Mutating a minibinder against a lipocalin-like protein

This site posed a problem of mixed chemistry: nonpolar side chains on strands and loops lay among glutamates and lysines, so a binder had to cover greasy surface while accommodating charges of either sign. The target was a lipocalin-like domain-containing protein from Gammaproteobacteria, and the binder was a 69-residue helical miniprotein. All structures and binding effects here were computed, not measured, and may be mistaken.

Target sequence: MRHQLIGLWQLTGMIYPETGQRVPFQEAIAPTIELIVYQDEGTFQFVKHFDGIDTVFDIATQQFSGSNKHAVIEHRQGRWTLEKDRLTEHSESDGKPKRVRILSVNETELIIEEPPKKGIALQMIYTRRSNLMK

Starting binder: GLPKYFDYKEFMIYVVLLKLNPNPDDEDIKEFASFLKKSGYESRENLVKEEFKDHPEILEKIEEFVKEN

Predicted complex (target, then binder):
């Protein structure tokens, strides 16, 4: 599991909890992009930015390319750890760790269960955009 | 500072939370209405109506609260 988490991931949808139906986020409705990078040395980066560019992560510079021309809405970075199916993100800018459950991960897809909000644990679907293997 | 923008992930989170709550209170609905006003409700009105077509009592309160100051 740990090895499969390494990569560049884009948020592409969610699972509707009533039906289990996959709900893709449509580009025409969602003018923002969310990306997560998990690296083997235990670092992560998260970026949310306005749509309109192809964004890649450059391992050598530790920077997202193409996103700096448009307003970045949110950027977080820090370290990640994995215990079984429990992923913990320790953000440098936020004192509270974010804990999520990994429901599945493979070569193309990552499904993460978010912490419950009002008793409901939402499931988010990420699509792999790069494996970031050195 | 950011311009108005529509966060579809946050929109769907609110939709799911309101639909699955058997008795959402006015504060829950007001939070969603505040999100909609920040995001430009007028350009998203049909999307809201479609998502809540089977929940007319919630939709009525959404429409009421988006008009509040």
């Amino acid at each position: 599991m740990r090895h499969q988490l390494i990569g560049l991931w884009q948020l592409t949808g969610m699972i509707y909890p009533e039906t289990g139906q996959r709900v893709p986020f449509q580009e025409a409705i969602a003018p923002t992009i969310e990306l997560i990078v998990y690296q083997d040395e235990g670092t992560f980066q998260f970026v949310k930015h306005f749509d309109g560019i192809d964004t890649v992560f450059d391992i050598a510079t530790q920077q997202f390319s193409g996103s700096n021309k448009h307003a970045v809405i949110e950027h977080r970075q820090g370290r990640w750890t994995l215990e079984k199916d429990r992923l913990t993100e320790h953000s440098e800018s936020d004192g509270k760790p974010k804990r999520v459950r990994i429901l599945s991960v493979n070569e193309t897809e990552l499904i993460i269960e978010e912490p419950p909000k009002k008793g409901i644990a939402l499931q988010m679907i990420y699509t792999r955009r790069s494996n970031l293997m050195k | 500072g950011l311009p108005k923008y529509f966060d579809y992930k946050e929109f769907m989170i609110y939709v799911v939370l309101l639909k699955l709550n058997p008795n959402p209170d006015d504060e829950d609905i007001k939070e969603f209405a505040s999100f909609l006003k920040k995001s430009g409700y007028e350009s998203r009105e049909n999307l809201v109506k479609e998502e809540f077509k089977d929940h007319p009592e919630i939709l009525e309160k959404i429409e009421e609260f988006v008009k509040e100051n």

Each step mutated the working design, the best binder up to that point.

1. L2R changed a residue in the binder's opening loop that rested on target I73, and K19H replaced a helix 1 lysine hydrogen-bonded to target Y16. The predicted binding verdict was neutral, and neither was kept. Arginine only grazed I73, while histidine preserved the hydrogen bond, suggesting that this bond did not require lysine.

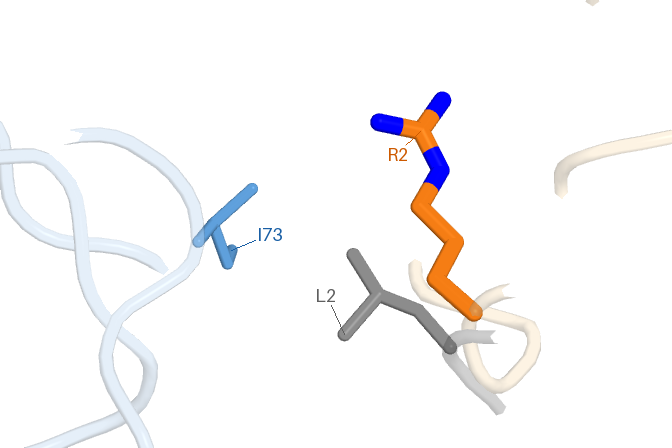
L2R beside target I73, with the old side chain in gray, the new one in orange and target residues in blue, as in all close-ups. Here and below, any dashes link polar atoms that lie close in one sampled model; some don't hold up in repeat predictions, and the text doesn't count them.

2. L2A shortened the leucine on target I73, and Y8F removed the hydroxyl from a helix 1 ring lying against target F25, I29 and A30. According to the structural model, binding was essentially unaffected, so the working design stood. Alanine made no lasting contact, and phenylalanine met target F25 and Q26. Neither the leucine nor the hydroxyl seemed essential.

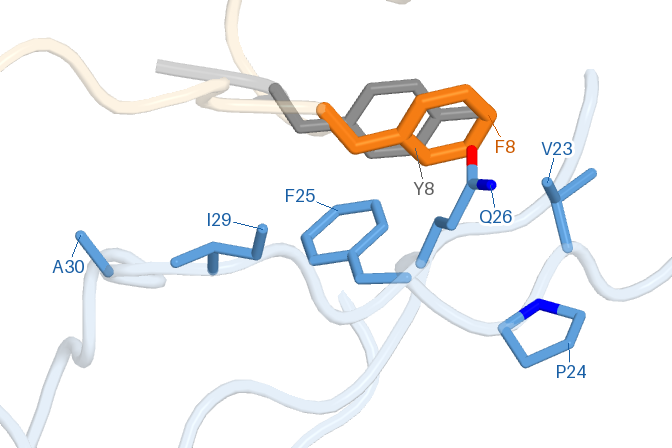
Y8F near target F25, Q26, I29 and A30.

3. L17F enlarged a helix 1 residue touching target K117 and I120, while E51D shortened a helix 3 acid away from the interface. The pair was predicted to leave the binder about equally potent and was set aside. The ring lay against target K118 instead, perhaps trading one lysine's hydrocarbon stem for another's.

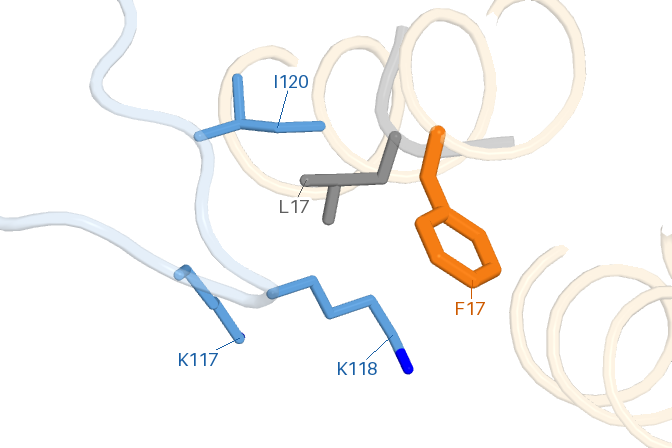
L17F beside target K117, K118 and I120.

4. M12Y replaced a helix 1 methionine touching target M14, and E45K reversed a helix 3 charge with no steady target partner. The computed verdict was favorable, and both entered the working design. Tyrosine kept M14 and also reached target V23 and F25, while binder F6 gained a backbone hydrogen bond to target T32. Broader nonpolar coverage by the ring was a plausible cause, though its effect was not separated from that of E45K.

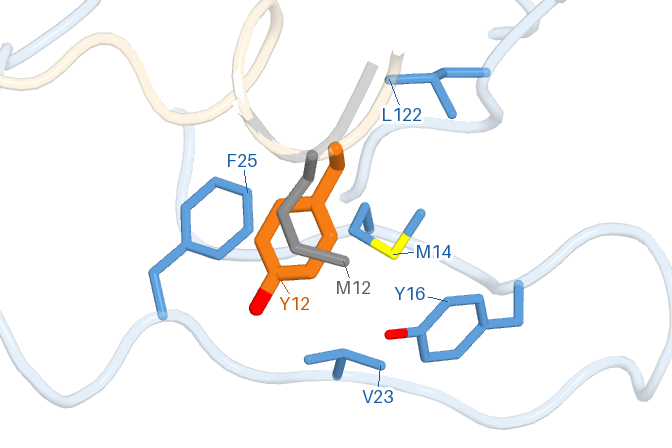
M12Y among target M14, Y16, V23, F25 and L122.

5. F6P altered a loop residue whose backbone hydrogen-bonded to target A30 and T32. Y8A removed the ring on target F25 and P31, and K9R replaced a helix 1 lysine salt-bridged to target E34 and E114. In the model, binding decreased sharply, and the set was dropped. Alanine still touched F25, and arginine kept the salt bridges and added a hydrogen bond to target Y126, but the backbone bonds at position 6 vanished. Proline lacks an amide hydrogen and restricts the backbone, making it a likely suspect.

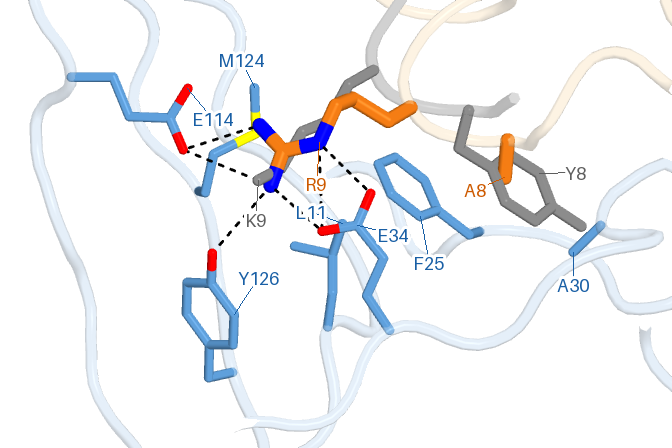
K9R and Y8A near target F25, A30, E34, E114 and Y126.

6. P3V replaced a loop proline resting on target F50, and F6T changed the residue paired with the backbone of target A30 and T32. The binder was predicted to be far less potent, and both were discarded. Valine scarcely reached F50. Threonine retained a hydrogen bond to T32 but lost the backbone-to-backbone pairing, so these branched side chains may have disturbed the loop's shape.

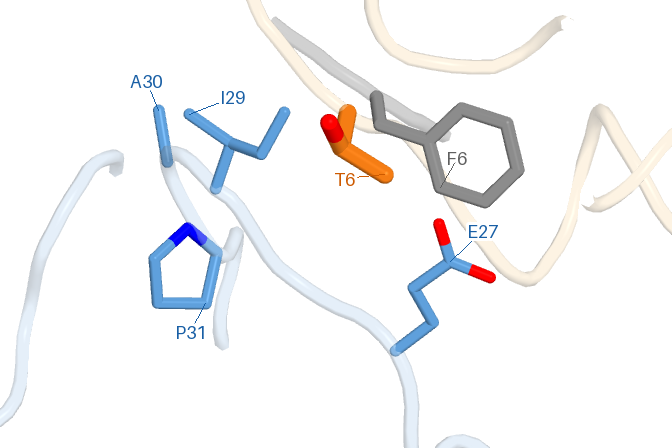
F6T beside target E27, I29, A30 and P31.

7. P3S changed the proline on target F50. D7N neutralized a loop aspartate salt-bridged to target K48 but close to the like charge of target E34, and E60K altered a helix 4 residue outside the interface. The predicted verdict was unfavorable, and none was kept. Serine left F50, and asparagine only brushed K48. These losses probably outweighed any relief of repulsion from E34.

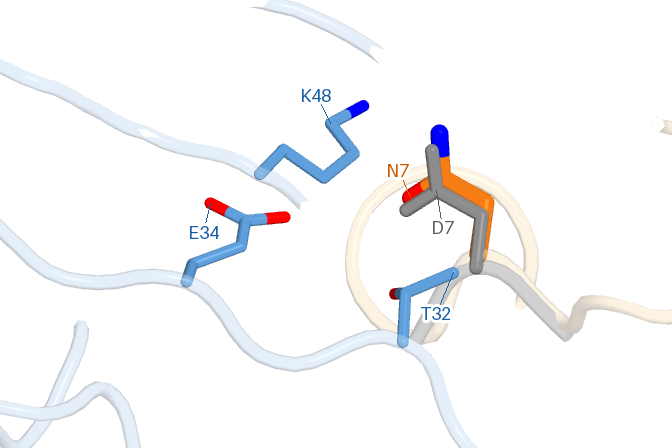
D7N near target T32, E34 and K48.

8. L2H replaced a leucine now just skimming target F50 and H70, and Y8F altered the ring on target F25 and P31. Modelled binding stayed about level, so the working design was unchanged. Histidine found no steady partner, while phenylalanine held F25 and P31 and added target A28. As in step 2, the leucine and the hydroxyl appeared dispensable.

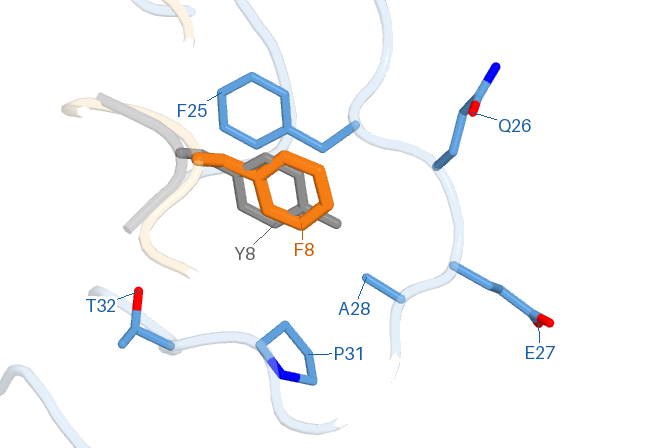
Y8F near target F25, A28, P31 and T32.

9. Y5A removed a loop ring lying across target T32, F50 and I73, and E10S shortened a helix 1 glutamate that grazed target K117. The binder was expected to be less potent, and the pair was dropped. Alanine reached only F50, binder P3 slipped off that residue, and serine had no lasting contact. Uncovering this largely nonpolar patch was the likelier cost.

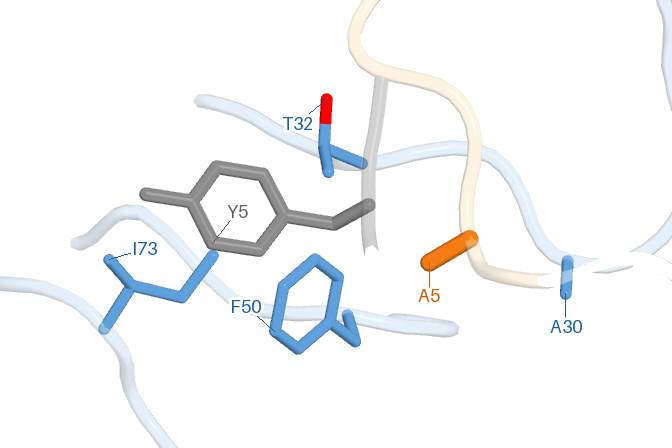
Y5A beside target A30, T32, F50 and I73.

10. K9R replaced the lysine bridging target E34 and E114, Y12M changed the ring on target M14, V23 and F25, and S34K altered a helix 2 residue with no steady target contact. The computed verdict was unfavorable, and all were set aside. Arginine maintained the salt bridges, but methionine touched only F25. Reduced coverage at position 12 would fit step 4, although no mutation was isolated.

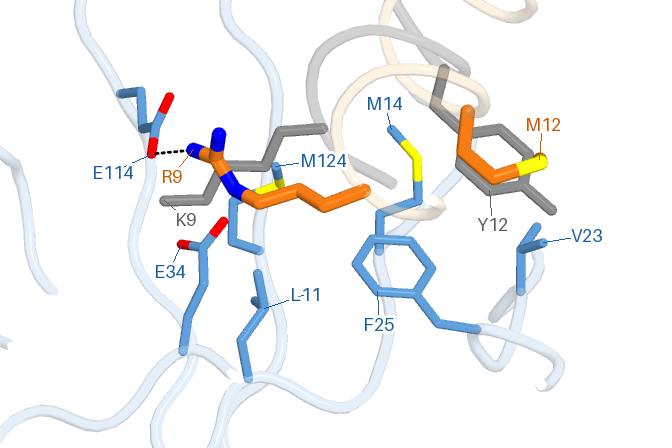
K9R and Y12M among target M14, V23, F25, E34 and E114.

11. Y8A removed the ring on target F25 and P31, K9R replaced the lysine at target E34 and E114, and L20A trimmed a helix 1 leucine touching target E18. According to the model, binding increased greatly, and this became the working design. Binder A8 touched F25 and made a backbone hydrogen bond to target T32. R9 kept the salt bridges and hydrogen-bonded to target Y126, while A20 met target I120. Binder F6 also settled against target A28 and P31, and binder Y12 hydrogen-bonded to the backbone of target Q26.

Smaller side chains may have let the helix seat better while arginine's guanidinium group reached more polar partners. Step 5 had shared Y8A and K9R, so the contrast lay in keeping F6, adding L20A, or both.

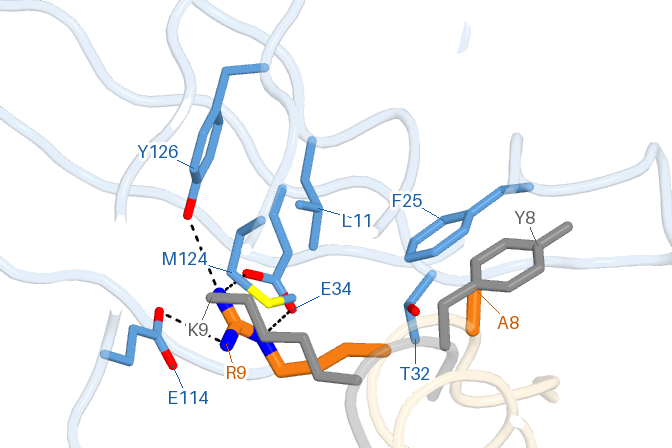
K9R and Y8A near target F25, T32, E34, E114 and Y126.

12. R9Y replaced the arginine engaging target E34, E114 and Y126, and K19F replaced the lysine hydrogen-bonded to target Y16. Predicted potency fell steeply, and neither was kept. Tyrosine lay on target M124 without the arginine's polar links, and phenylalanine touched Y16 but could not hydrogen-bond to it. Leaving the glutamates without a positive partner probably contributed.

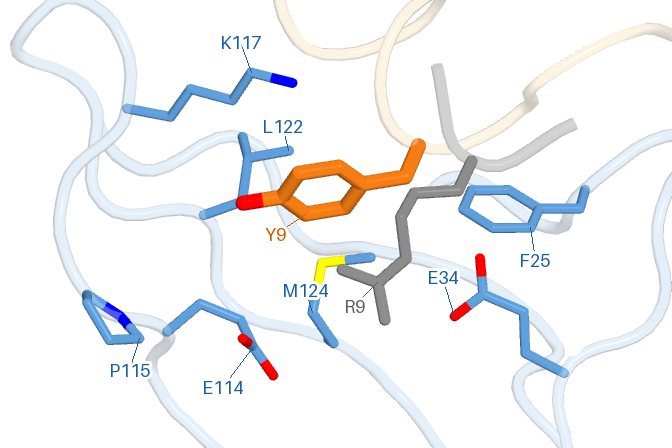
R9Y among target F25, E34, E114, L122 and M124.

13. F6M changed the residue that rested on target A28 and P31 and backbone-bonded to target A30 and T32. Y12A removed the ring contacting target V23, F25 and Q26. The modelled verdict was strongly unfavorable, and the pair was discarded. Methionine only brushed P31 and T32, without the backbone bonds, while alanine touched target M14 and F25 but lost V23 and Q26. Either missing ring could have loosened the binder's hold on this loop.

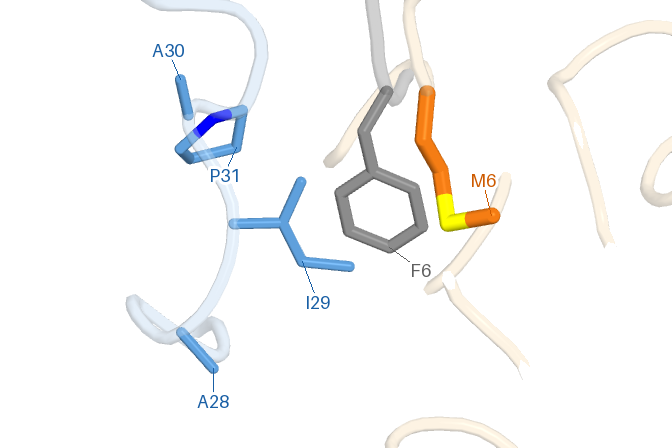
F6M beside target A28, I29, A30 and P31.

14. R9L removed the charge facing target E34 and E114, and R44F replaced a helix 3 arginine hydrogen-bonded to the backbone of target I29. Computed binding dropped sharply, and the working design stood. No reliable bound arrangement emerged, so new contacts could not be read. Neither hydrocarbon side chain could have supplied the arginines' polar interactions, which may explain the decline.

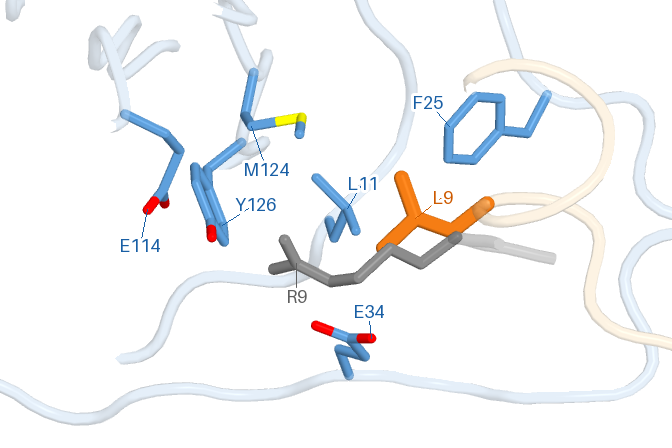
R9L near target L11, E34, E114 and Y126.

15. R9E reversed the charge facing target E34 and E114, V16T made a helix 1 valine on target M14 and Y16 more polar, and L17F enlarged the leucine on target K117 and I120. The binder was predicted to be much less potent, and the set was dropped. Glutamate sat near the like charge of E114, threonine shifted to I120, and phenylalanine moved to target K118. Binder F6 also lost its backbone pairing. Repulsion was a likely contributor, especially as L17F had been tolerated in step 3.

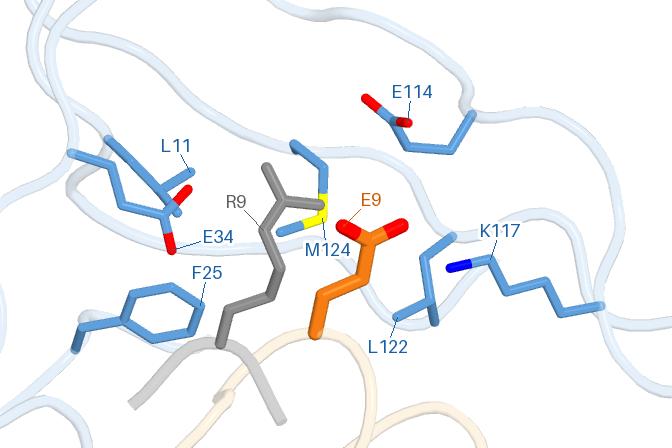
R9E near target E34, E114, K117 and M124.

16. D7L replaced the aspartate that touched target T32 and bridged to target K48, and R9Y again replaced the arginine at target E34, E114 and Y126. The predicted verdict was strongly unfavorable, and both were discarded. The model could not place the binder with confidence. Removing complementary charges of both signs may have deprived this region of its anchoring.

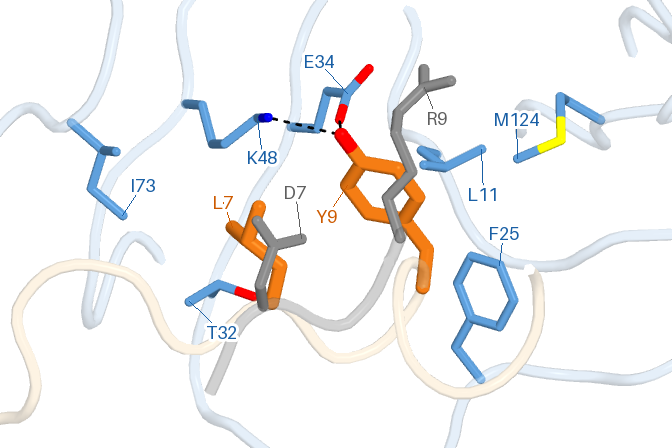
R9Y and D7L near target T32, E34, K48 and M124.

17. V16I enlarged the valine on target M14 and Y16, and A20L restored leucine in place of the alanine on target I120. In the model, binding decreased greatly, and neither was kept. Isoleucine added target P17, and leucine spread over target Y16, P17, E18 and I120. The added contacts did not explain the decline, though extra bulk might have hindered the helix's seating, consistent with step 11.

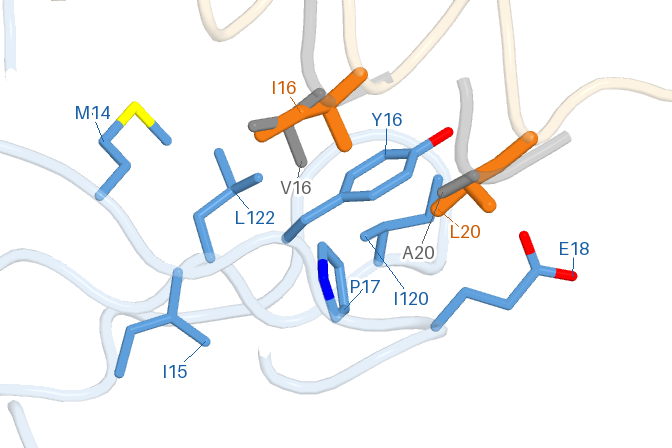
V16I and A20L among target M14, Y16, P17, E18 and I120.

The best design overall came from step 11. It carried Y8A, K9R, M12Y, L20A and E45K, had a confidently modelled interface, and was predicted to bind far better than the starting binder.

Final binder: GLPKYFDAREFYIYVVLLKANPNPDDEDIKEFASFLKKSGYESRKNLVKEEFKDHPEILEKIEEFVKEN

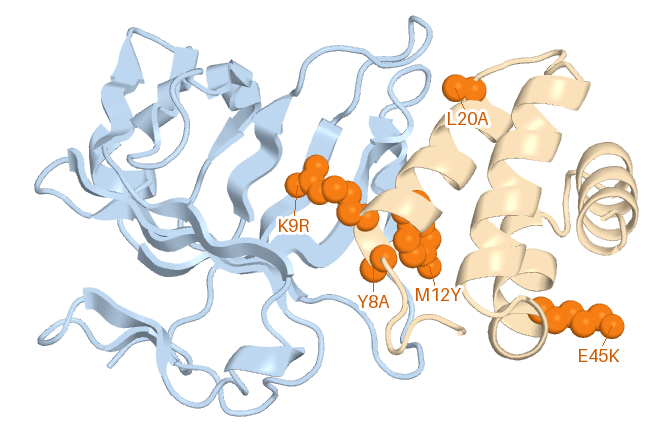
The final complex, with the target in pale blue, the binder in pale orange and side chains that differ from the start as orange spheres.

For this target, the predictions favored a positive residue at binder position 9 between target E34 and E114, with arginine also reaching target Y126, and an aspartate at 7 facing target K48. They favored aromatic rings at binder 5, over target T32, F50 and I73; at 6, with its backbone paired to target A30 and T32; and at 12, against target V23 and F25. Along helix 1, alanines at 8 and 20 suited the best design, while binder I13, V16 and L17 covered target M14, Y16, I120 and L122. Binder positions 19 and 44 offered hydrogen bonds to target Y16 and the I29 backbone, and position 2 was permissive.

The predictions argued against neutral or acidic residues at binder 9, replacing P3 or F6, shrinking Y5 or Y12, neutralizing D7, and enlarging 16 and 20 together. Because every step combined mutations, these preferences for individual positions remained inferences.